User: The target is the putative deoxyribonuclease YabD from Myxococcia, possibly one domain of it.

Target: MLIDSHAHLDLDDYRGDLDAVIARSREAGLARVVCVGLWRGPGDFGNALALADRDPGFFAATIGIHPHEAARVPEEDWGRHEALARDPRVAAVGETGLDFHYDHSPRDVQEAAFRRSLRTARAAGKPVVIHVREADAACLRVLREEGVPEAGGVIHCFTGDAPAARAYLDLGLYVSVAGIVTFKTAEPIREAVRIVPRDRLLVETDSPFLAPIPFRGKRNEPAHVVETARRVAELWGAPLEEVAARTAENTRRLFRLA

Starting nanobody, numbered sequentially like the target: QVQLVESGGGMVQPGGSLRLSCAASGFSVSSGYMSWVRRAPGKGPEWVSTIDGMRGYTYYADSVKGRFTISRDNAKNTLYLQMNSLKPEDTALYYCARSYDDDHHEEYFHHWGQGTQVTVSS

A model of the two together, with the target as the first chain:
């Protein structure tokens, strides 16, 4: 059975048919979905915890402050984030990190927020879920200076190349692969997947975004992680069942799931 | 049924302004990405602007930055494009389009409107 290690099922995109989305996920052979909750405004960290409370055997939750929002978060919400990170229902701090593709916050503000989230994860004894887009050099510098939390972490939706993946692996991080691995232009990502040790790889959808071929452009959903896992199976030269077992075990280990 | 219906096009002199509307039905403009794409005579599609439906972040092609503003009204389920300081090269058929992919390539836009004509000439 597969685990989708990163999805945003608490977004309004799913309000009308969430139960059907969940049913399709179970029919596709998913055991779990890690729902990533993000700060959306003063006092609002999304609804990932509500999903985990609703179905704790299926959903896990993370809580984070995305680099896009770094400049907007008031000090009192940083305090709320610290409290949430200590909550036993929160599996990880994240999504946090750097996005130099869109640059919605000044880069020094993104970096300060990323450092603060790393410290929050360390203090809470939680792993970190890291967003990196066109910022591997800066991300590696921050991680080397701050240290990776002892509980570990993952580079979610990896978009780099084999040297970048090696650098993150040398820091003890997991690497997670989304539907982008199926895209025509994603050969550098596929080369990176070939060199990631099988006990360090996760799979994810990043739903509702980045649907794998043949669903590209459509609303993604956790059931589509099967297509991503099939592509990983081809890259490993292994049966789909091995990819499912290995990546699910890695996800359970990182997020400390039953 | 998903539908996108553009309106607000017309003829305008250089330096003028227009506001385009796109009425959406069958889904919420607060979901996915909503974009404006234009097709000038004899040319392929050119991406103009995108709004992230959930978070409200906006993105613009370099050719329109500072002159065009994408926005939406969630209660009316409507997307807008405010076009100021219009130039003759802005003359095109303007479409609204929907995707869950932030790659602006035309094959990833899942639903399209029929377009509204904007003509900028003296």
């Amino acid at each position: 059975m597969l685990i989708d290690s990163h999805a945003h099922l608490d977004l309004d995109d799913y309000r009308g048919d969430l139960d059907a989305v969940i049913a399709r996920s179970r029919e596709a052979g998913l055991a779990r979905v890690v729902c990533v909750g993000l700060w959306r405004g003063p006092g609002d960290f999304g609804n990932a915890l509500a999903l985990a409370d609703r179905d704790p055997g299926f959903f896990a939750a993370t809580i984070g402050i995305h680099p896009h929002e770094a400049a907007r978060v008031p000090e009192e919400d940083w305090g709320r984030h610290e409290a949430l990170a200590r909550d036993p229902r929160v599996a990880a701090v994240g999504e946090t990190g750097l996005d130099f593709h869109y640059d919605h916050s000044p880069r020094d503000v993104q970096e300060a927020a990323f450092r603060r989230s790393l410290r929050t994860a360390r203090a809470a004894g939680k792993p970190v879920v890291i967003h990196v887009r066109e910022a591997d050099a800066a991300c590696l510098r921050v991680l080397r200076e701050e240290g990776v939390p002892e509980a570990g972490g993952v580079i979610h939706c990896f978009t780099g190349d084999a040297p970048a993946a090696r650098a993150y692996l040398d820091l003890g991080l997991y690497v997670s692969v989304a539907g982008i691995v199926t895209f025509k232009t994603a050969e550098p990502i596929r080369e990176a997947v070939r060199i990631v040790p099988r006990d360090r790889l996760l799979v994810e959808t990043d739903s509702p975004f980045l649907a794998p071929i043949p669903f590209r452009g459509k609303r993604n959903e956790p059931a589509h992680v099967v297509e991503t896992a099939r592509r990983v199976a081809e890259l490993w030269g292994a049966p789909l069942e091995e990819v499912a077992a290995r990546t699910a075990e890695n996800t359970r280990r990182l997020f400390r799931l039953a | 049924q998903v539908q996108l219906v553009e309106s607000g096009g017309g003829m305008v002199q250089p330096g003028g302004s227009l506001r385009l509307s796109c009425a959406a039905s069958g889904f919420s403009v607060s979901s996915g990405y909503m974009s404006w794409v234009r097709r000038a005579p004899g040319k392929g599609p050119e991406w103009v602007s995108t709004i992230d439906g959930m978070r409200g972040y906006t993105y613009y092609a370099d050719s329109v930055k500072g002159r065009f503003t994408i926005s939406r009204d969630n209660a009316k389920n409507t997307l807008y494009l405010q076009m100021n300081s219009l130039k003759p090269e802005d003359t095109a058929l303007y479409y609204c389009a929907r995707s869950y992919d932030d790659d602006h390539h035309e094959e990833y836009f899942h639903h399209w409107g029929q377009g509204t004509q904007v003509t900028v000439s003296s």

Reply: All structures and effects on binding here are predicted, not measured.

User: Binder Asp102, in CDR3, forms a salt bridge with target Arg133 and a hydrogen bond with target Tyr102. Is the predicted effect of p.Asp102Arg on affinity enhancing, neutral or detrimental?

Reply: Neutral, so the starting design stays. Arginine loses both interactions and brings a like charge near target Arg133, suggesting that the salt bridge contributes little overall.

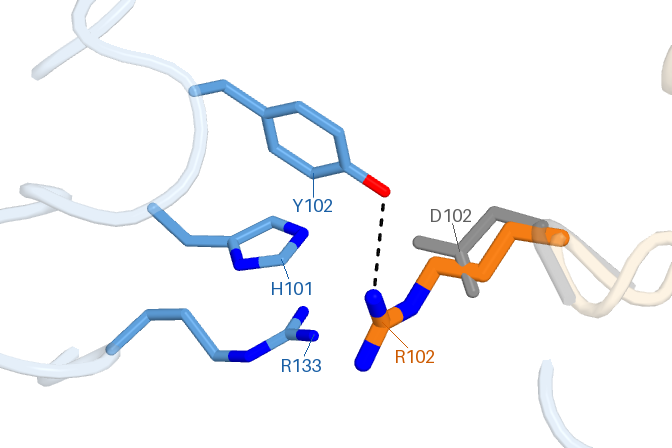
p.Asp102Arg, with the old side chain gray, the new one orange, and target His101, Tyr102 and Arg133 blue. In every panel, a dashed line is a polar contact in that particular model; the text goes by what most predictions agree on, which may be fewer bonds.

User: Binder Tyr33 rests on target Phe209, and binder Tyr59 on target Tyr102 and His104. Binder Tyr100 contacts target Asp13, Pro208, Gly217, Lys218 and Arg219. Would p.Tyr33Thr + p.Tyr59Thr + p.Tyr100Gln be expected to raise or lower binding?

Reply: Lower it sharply, most likely. No reliable binding arrangement emerges. Removing three rings probably costs much buried surface, though their shares cannot be separated.

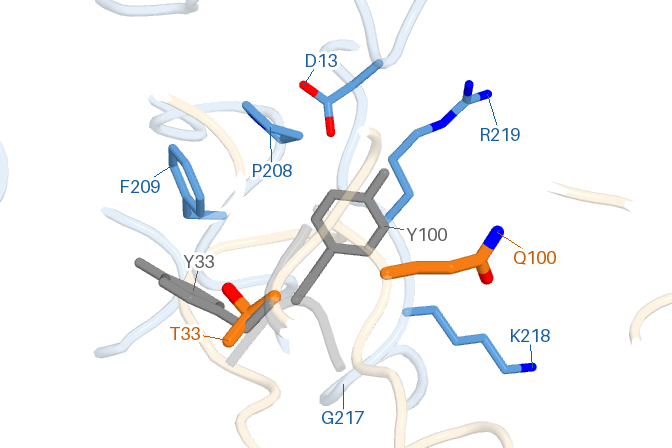
p.Tyr100Gln + p.Tyr33Thr overlaid on the earlier pose, with target Asp13, Phe209 and Lys218.

User: Binder Tyr100 hydrogen-bonds to target Asp13 and, backbone to backbone, to target Gly217. Does p.Tyr100Ala alone weaken binding?

Reply: Yes, predicted binding falls steeply, and the nanobody cannot be placed with confidence. The tyrosine likely anchors CDR3, filling space that a methyl group cannot.

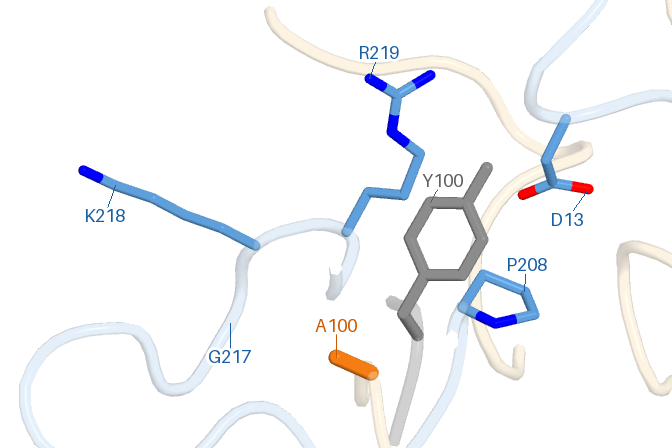
p.Tyr100Ala with target Asp13, Pro208, Gly217, Lys218 and Arg219.

User: Binder His110 lies against target Lys218. How would you classify p.His110Leu?

Reply: Detrimental to predicted affinity. Leucine contacts target Gly217 and Lys218, and binder Tyr100 gains a backbone hydrogen bond, but binder Tyr59 loses its bond to target His104. A flat ring may suit this spot better than a branched chain.

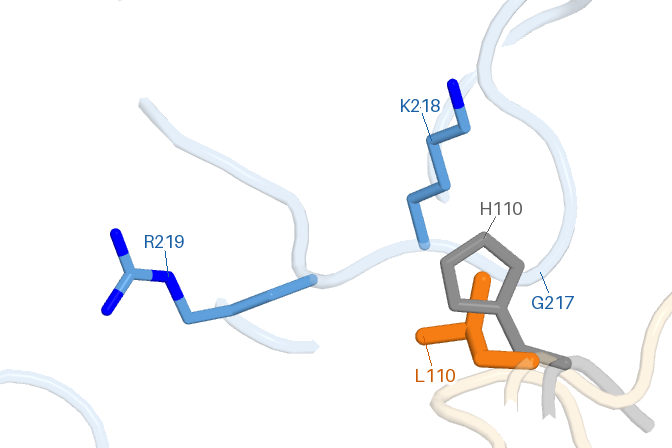
p.His110Leu with target Gly217, Lys218 and Arg219.

User: Binder Tyr57, in CDR2, sits against target His68 and His104, hydrogen-bonding to the target's His68 backbone and Glu69. Should p.Tyr57Thr raise or lower binding?

Reply: Lower it, the prediction says. Threonine keeps only the contact with target His104. It is probably too short to reach the other partners, and new hydrogen bonds in CDR3 apparently do not compensate.

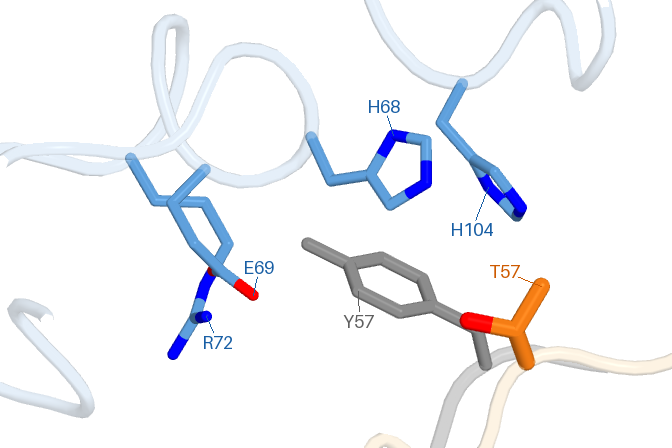
p.Tyr57Thr with target His68, Glu69 and His104.

User: Binder His105, in CDR3, has no stable target contact. Does p.His105Asp weaken binding?

Reply: No, it is predicted to strengthen it, and this becomes the best design so far. Aspartate makes no stable contact either, and binder Tyr108 loses its hydrogen bond to target Arg216, so the contacts do not explain the gain.

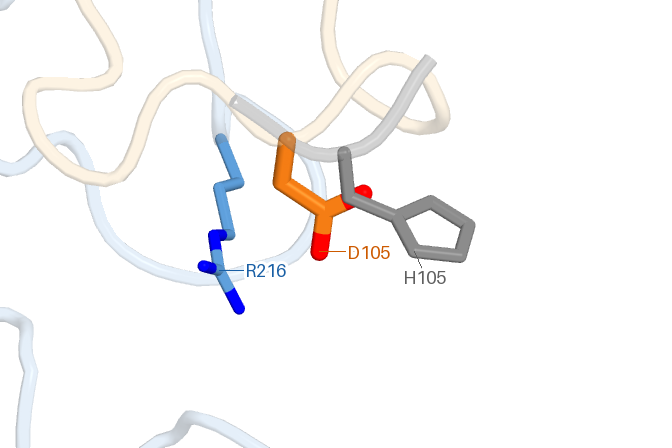
p.His105Asp with target Arg216.

User: Binder Arg55 touches target His68, binder Tyr59 engages target Tyr102 and His104, and binder Asp101 forms a salt bridge with target Arg216. Is p.Arg55Ser + p.Tyr59Phe + p.Asp101Glu enhancing, neutral or detrimental?

Reply: Detrimental, as modelled. Serine only grazes target His104, phenylalanine keeps just target Tyr102, and glutamate retains the salt bridge while reaching target Phe183. Losing the tyrosine's hydrogen bond to target His104 may matter, but no substitution is isolated.

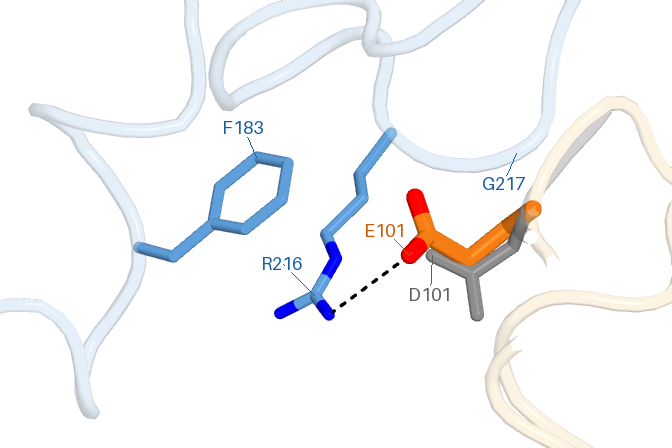
p.Asp101Glu with target Phe183, Arg216 and Gly217.

User: Would p.Asp101Tyr, replacing that CDR3 partner of target Arg216, raise or lower binding relative to the best design so far?

Reply: It is expected to lower it greatly. No dependable pose is found. Lost charge pairing, added bulk or both could be responsible.

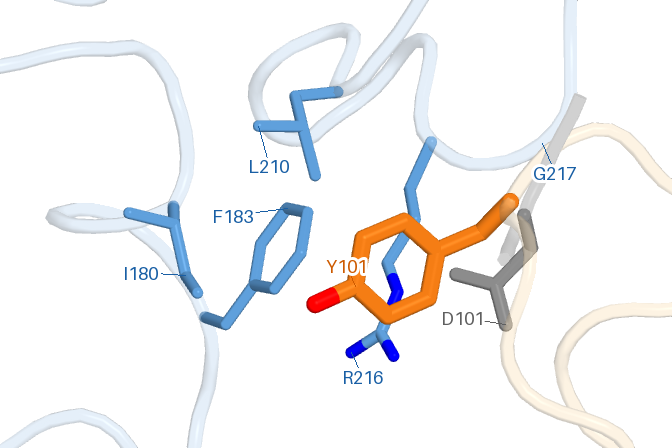
p.Asp101Tyr overlaid on the earlier pose, with target Phe183, Leu210 and Arg216.

User: The binder's own His104, in CDR3, just brushes target Tyr102. Does p.His104Phe weaken binding?

Reply: No, computed binding strengthens, and the substitution is kept. Phenylalanine touches target Tyr102 just as lightly, so the contacts offer little explanation. A more hydrophobic ring may be favored beside that tyrosine.

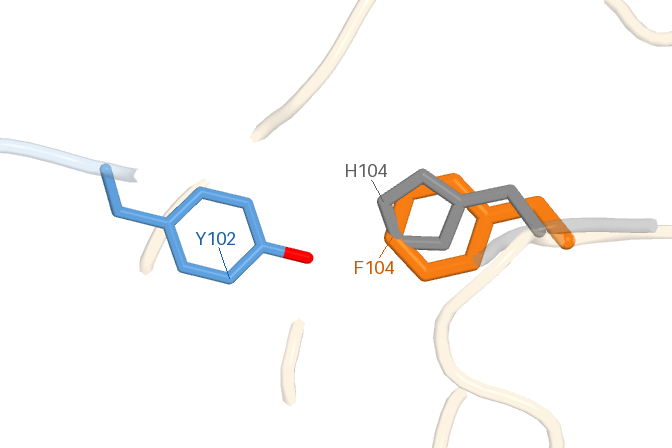
p.His104Phe with target Tyr102.

User: Binder Arg55, in CDR2, now only skims target His68 and Glu69. How would you classify p.Arg55Phe?

Reply: Enhancing, by prediction, and it carries forward. Phenylalanine settles against target Arg40 and Glu69, while binder Met54 leaves target Leu11. A neutral ring can plausibly lie along these side chains without bringing positive charge near target Arg40.

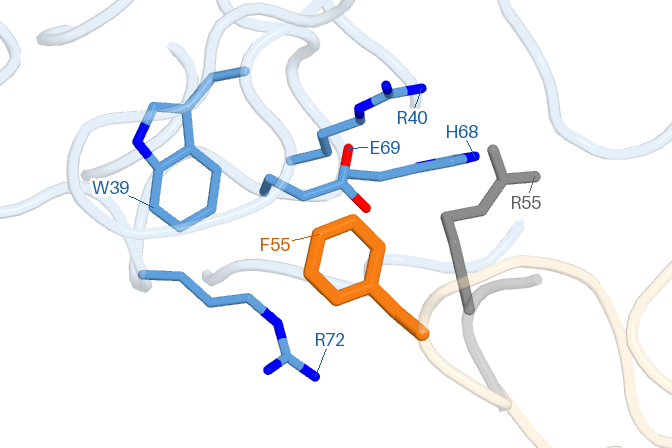
p.Arg55Phe with target Trp39, Arg40, His68, Glu69 and Arg72.

User: Binder Asp102 still pairs with target Arg133. In this background, would p.Asp102Arg raise or lower binding?

Reply: Neither; predicted binding is about unchanged, so aspartate stays. Arginine lies against target Arg133 and Leu210, and that packing may offset the charge repulsion.

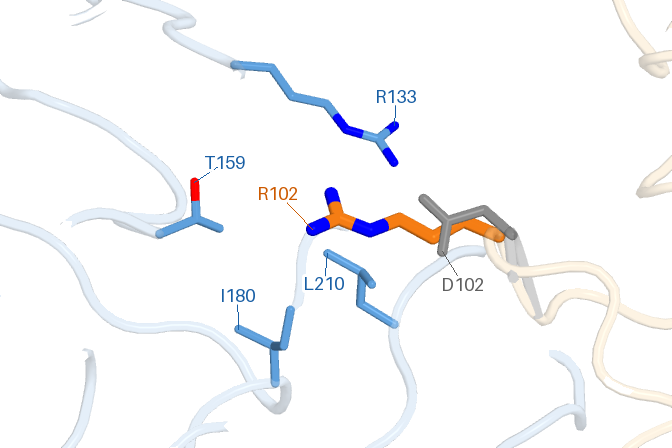
p.Asp102Arg with target Arg133, Thr159, Ile180 and Leu210.

User: Binder Tyr59 hydrogen-bonds to target His104, binder Tyr100 nestles among target Asp13, Pro208, Phe209, Lys218 and Arg219, and binder Tyr108 leans on target Arg216. Does p.Tyr59Thr + p.Tyr100Arg + p.Tyr108Phe weaken binding?

Reply: Yes, the predicted loss is large. The nanobody shifts, pulling its Tyr33 off target Phe209. Arginine forms a salt bridge with target Asp13 but misses target Pro208 and Phe209, threonine hardly reaches target His104, and phenylalanine has no lasting contact. The new charge pair seemingly cannot replace the combined loss of aromatic packing.

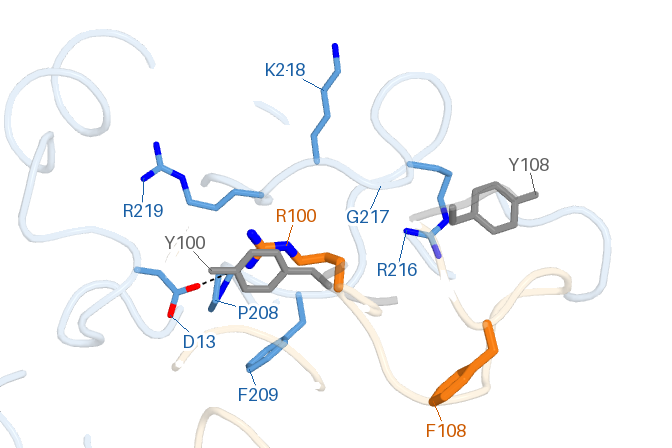
p.Tyr100Arg + p.Tyr108Phe with target Asp13, Phe209, Arg216 and Lys218.

User: With binder Tyr108 resting on target Arg216, is p.Tyr108Arg enhancing, neutral or detrimental?

Reply: Detrimental to modelled affinity. The new arginine still contacts target Arg216, but the two positive charges probably repel. Binder Tyr100 also loses target Phe209, although some contacts form elsewhere.

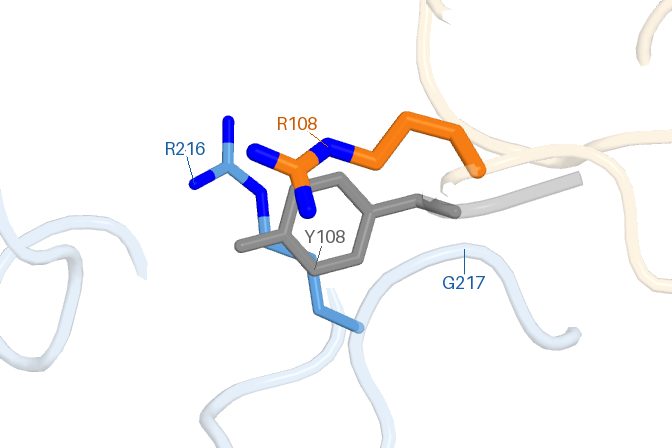
p.Tyr108Arg with target Arg216 and Gly217.

User: Binder Asp102 pairs with target Arg133, binder Glu106 has no consistent target partner, and binder His110 touches target Lys218 while hydrogen-bonding to the target's Gly217 backbone. Would p.Asp102Arg + p.Glu106Pro + p.His110Trp raise or lower binding?

Reply: Raise it, according to the prediction, and all three carry forward. Arginine meets target Arg133 and Leu210 despite the like charge, and its backbone hydrogen-bonds to target Tyr102. Proline has no regular contact, while tryptophan spans target Lys218 and Arg219. Since arginine alone is neutral, the larger ring or a stiffer loop may help, but the credit cannot be divided.

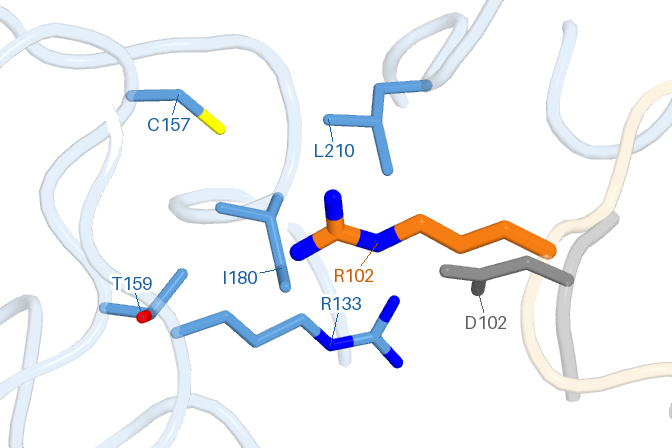
p.Asp102Arg with target Arg133, Cys157, Thr159, Ile180 and Leu210.

User: Does p.Arg102Ser, shortening that binder side chain beside target Arg133 and Leu210, weaken binding?

Reply: No, predicted binding looks unaffected, and arginine stays. Serine keeps only the backbone hydrogen bond to target Tyr102. With acidic, basic and small polar residues faring alike, this side chain probably matters little.

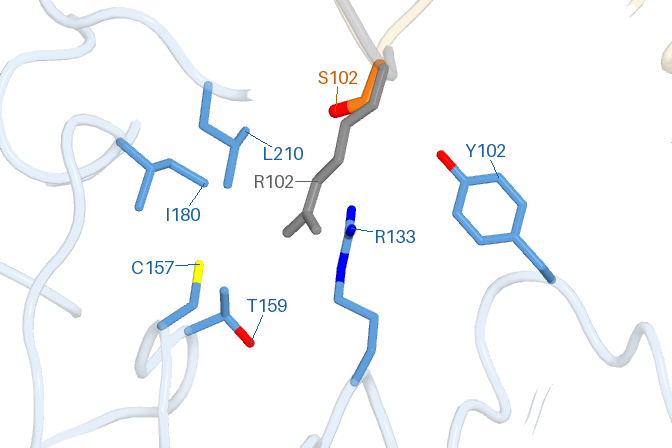
p.Arg102Ser with target Tyr102, Arg133 and Leu210.

User: Binder Trp110 covers target Lys218 and Arg219. How would you classify p.Trp110Ala?

Reply: Detrimental to computed affinity, so tryptophan stays. Alanine loses both contacts and merely grazes target Gly217. This suggests that the broad ring contributes by lying along those long, positively charged side chains.

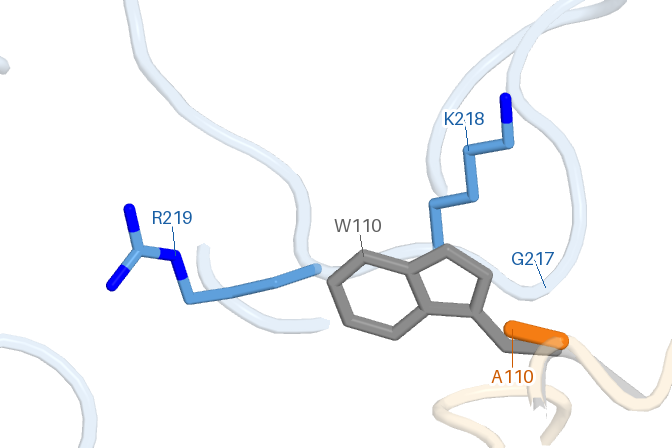
p.Trp110Ala with target Gly217, Lys218 and Arg219.

User: Which design is best overall?

Reply: The one carrying p.Arg55Phe + p.Asp102Arg + p.His104Phe + p.His105Asp + p.Glu106Pro + p.His110Trp. It is predicted to bind far better than the start, with a confidently modelled interface.

Final sequence: QVQLVESGGGMVQPGGSLRLSCAASGFSVSSGYMSWVRRAPGKGPEWVSTIDGMFGYTYYADSVKGRFTISRDNAKNTLYLQMNSLKPEDTALYYCARSYDRDFDPEYFWHWGQGTQVTVSS

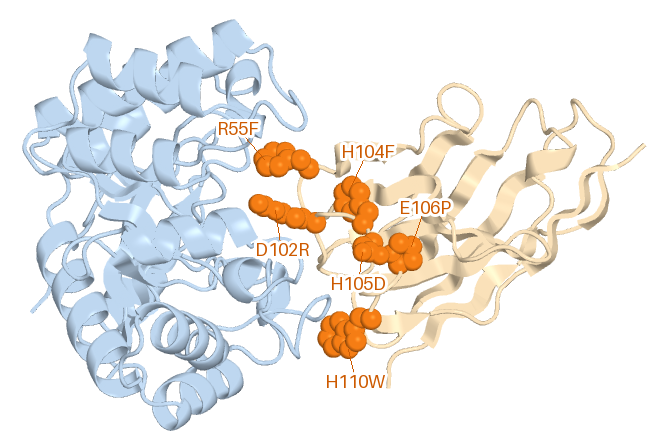
The final complex, with the target pale blue, the binder pale orange, and side chains that differ from the start as orange spheres.

User: What does this target want from a binder?

Reply: The predictions favor a largely aromatic interface. Binder Tyr100, between target Asp13 and the loop residues around target Pro208 and Lys218, appears central, supported by binder Tyr57 at target His68 and Glu69. Binder Tyr33 and Tyr59 look worth keeping, though the evidence comes only from combined substitutions.

Rings are also favored against the target's basic side chains: binder Phe55 at target Arg40, binder Tyr108 at target Arg216, and binder Trp110 at target Lys218 and Arg219. Binder Asp101 and Asp103 supply negative charge for target Arg216, although the latter is never varied. Binder Phe104, which rests on target Tyr102 in the final design, and binder Asp105 are preferred for less clear reasons, while binder position 102 is tolerant.

In the binder, the predictions disfavor giving up the rings at 57, 100 or 110, putting tyrosine at 101, and placing positive charge at 108.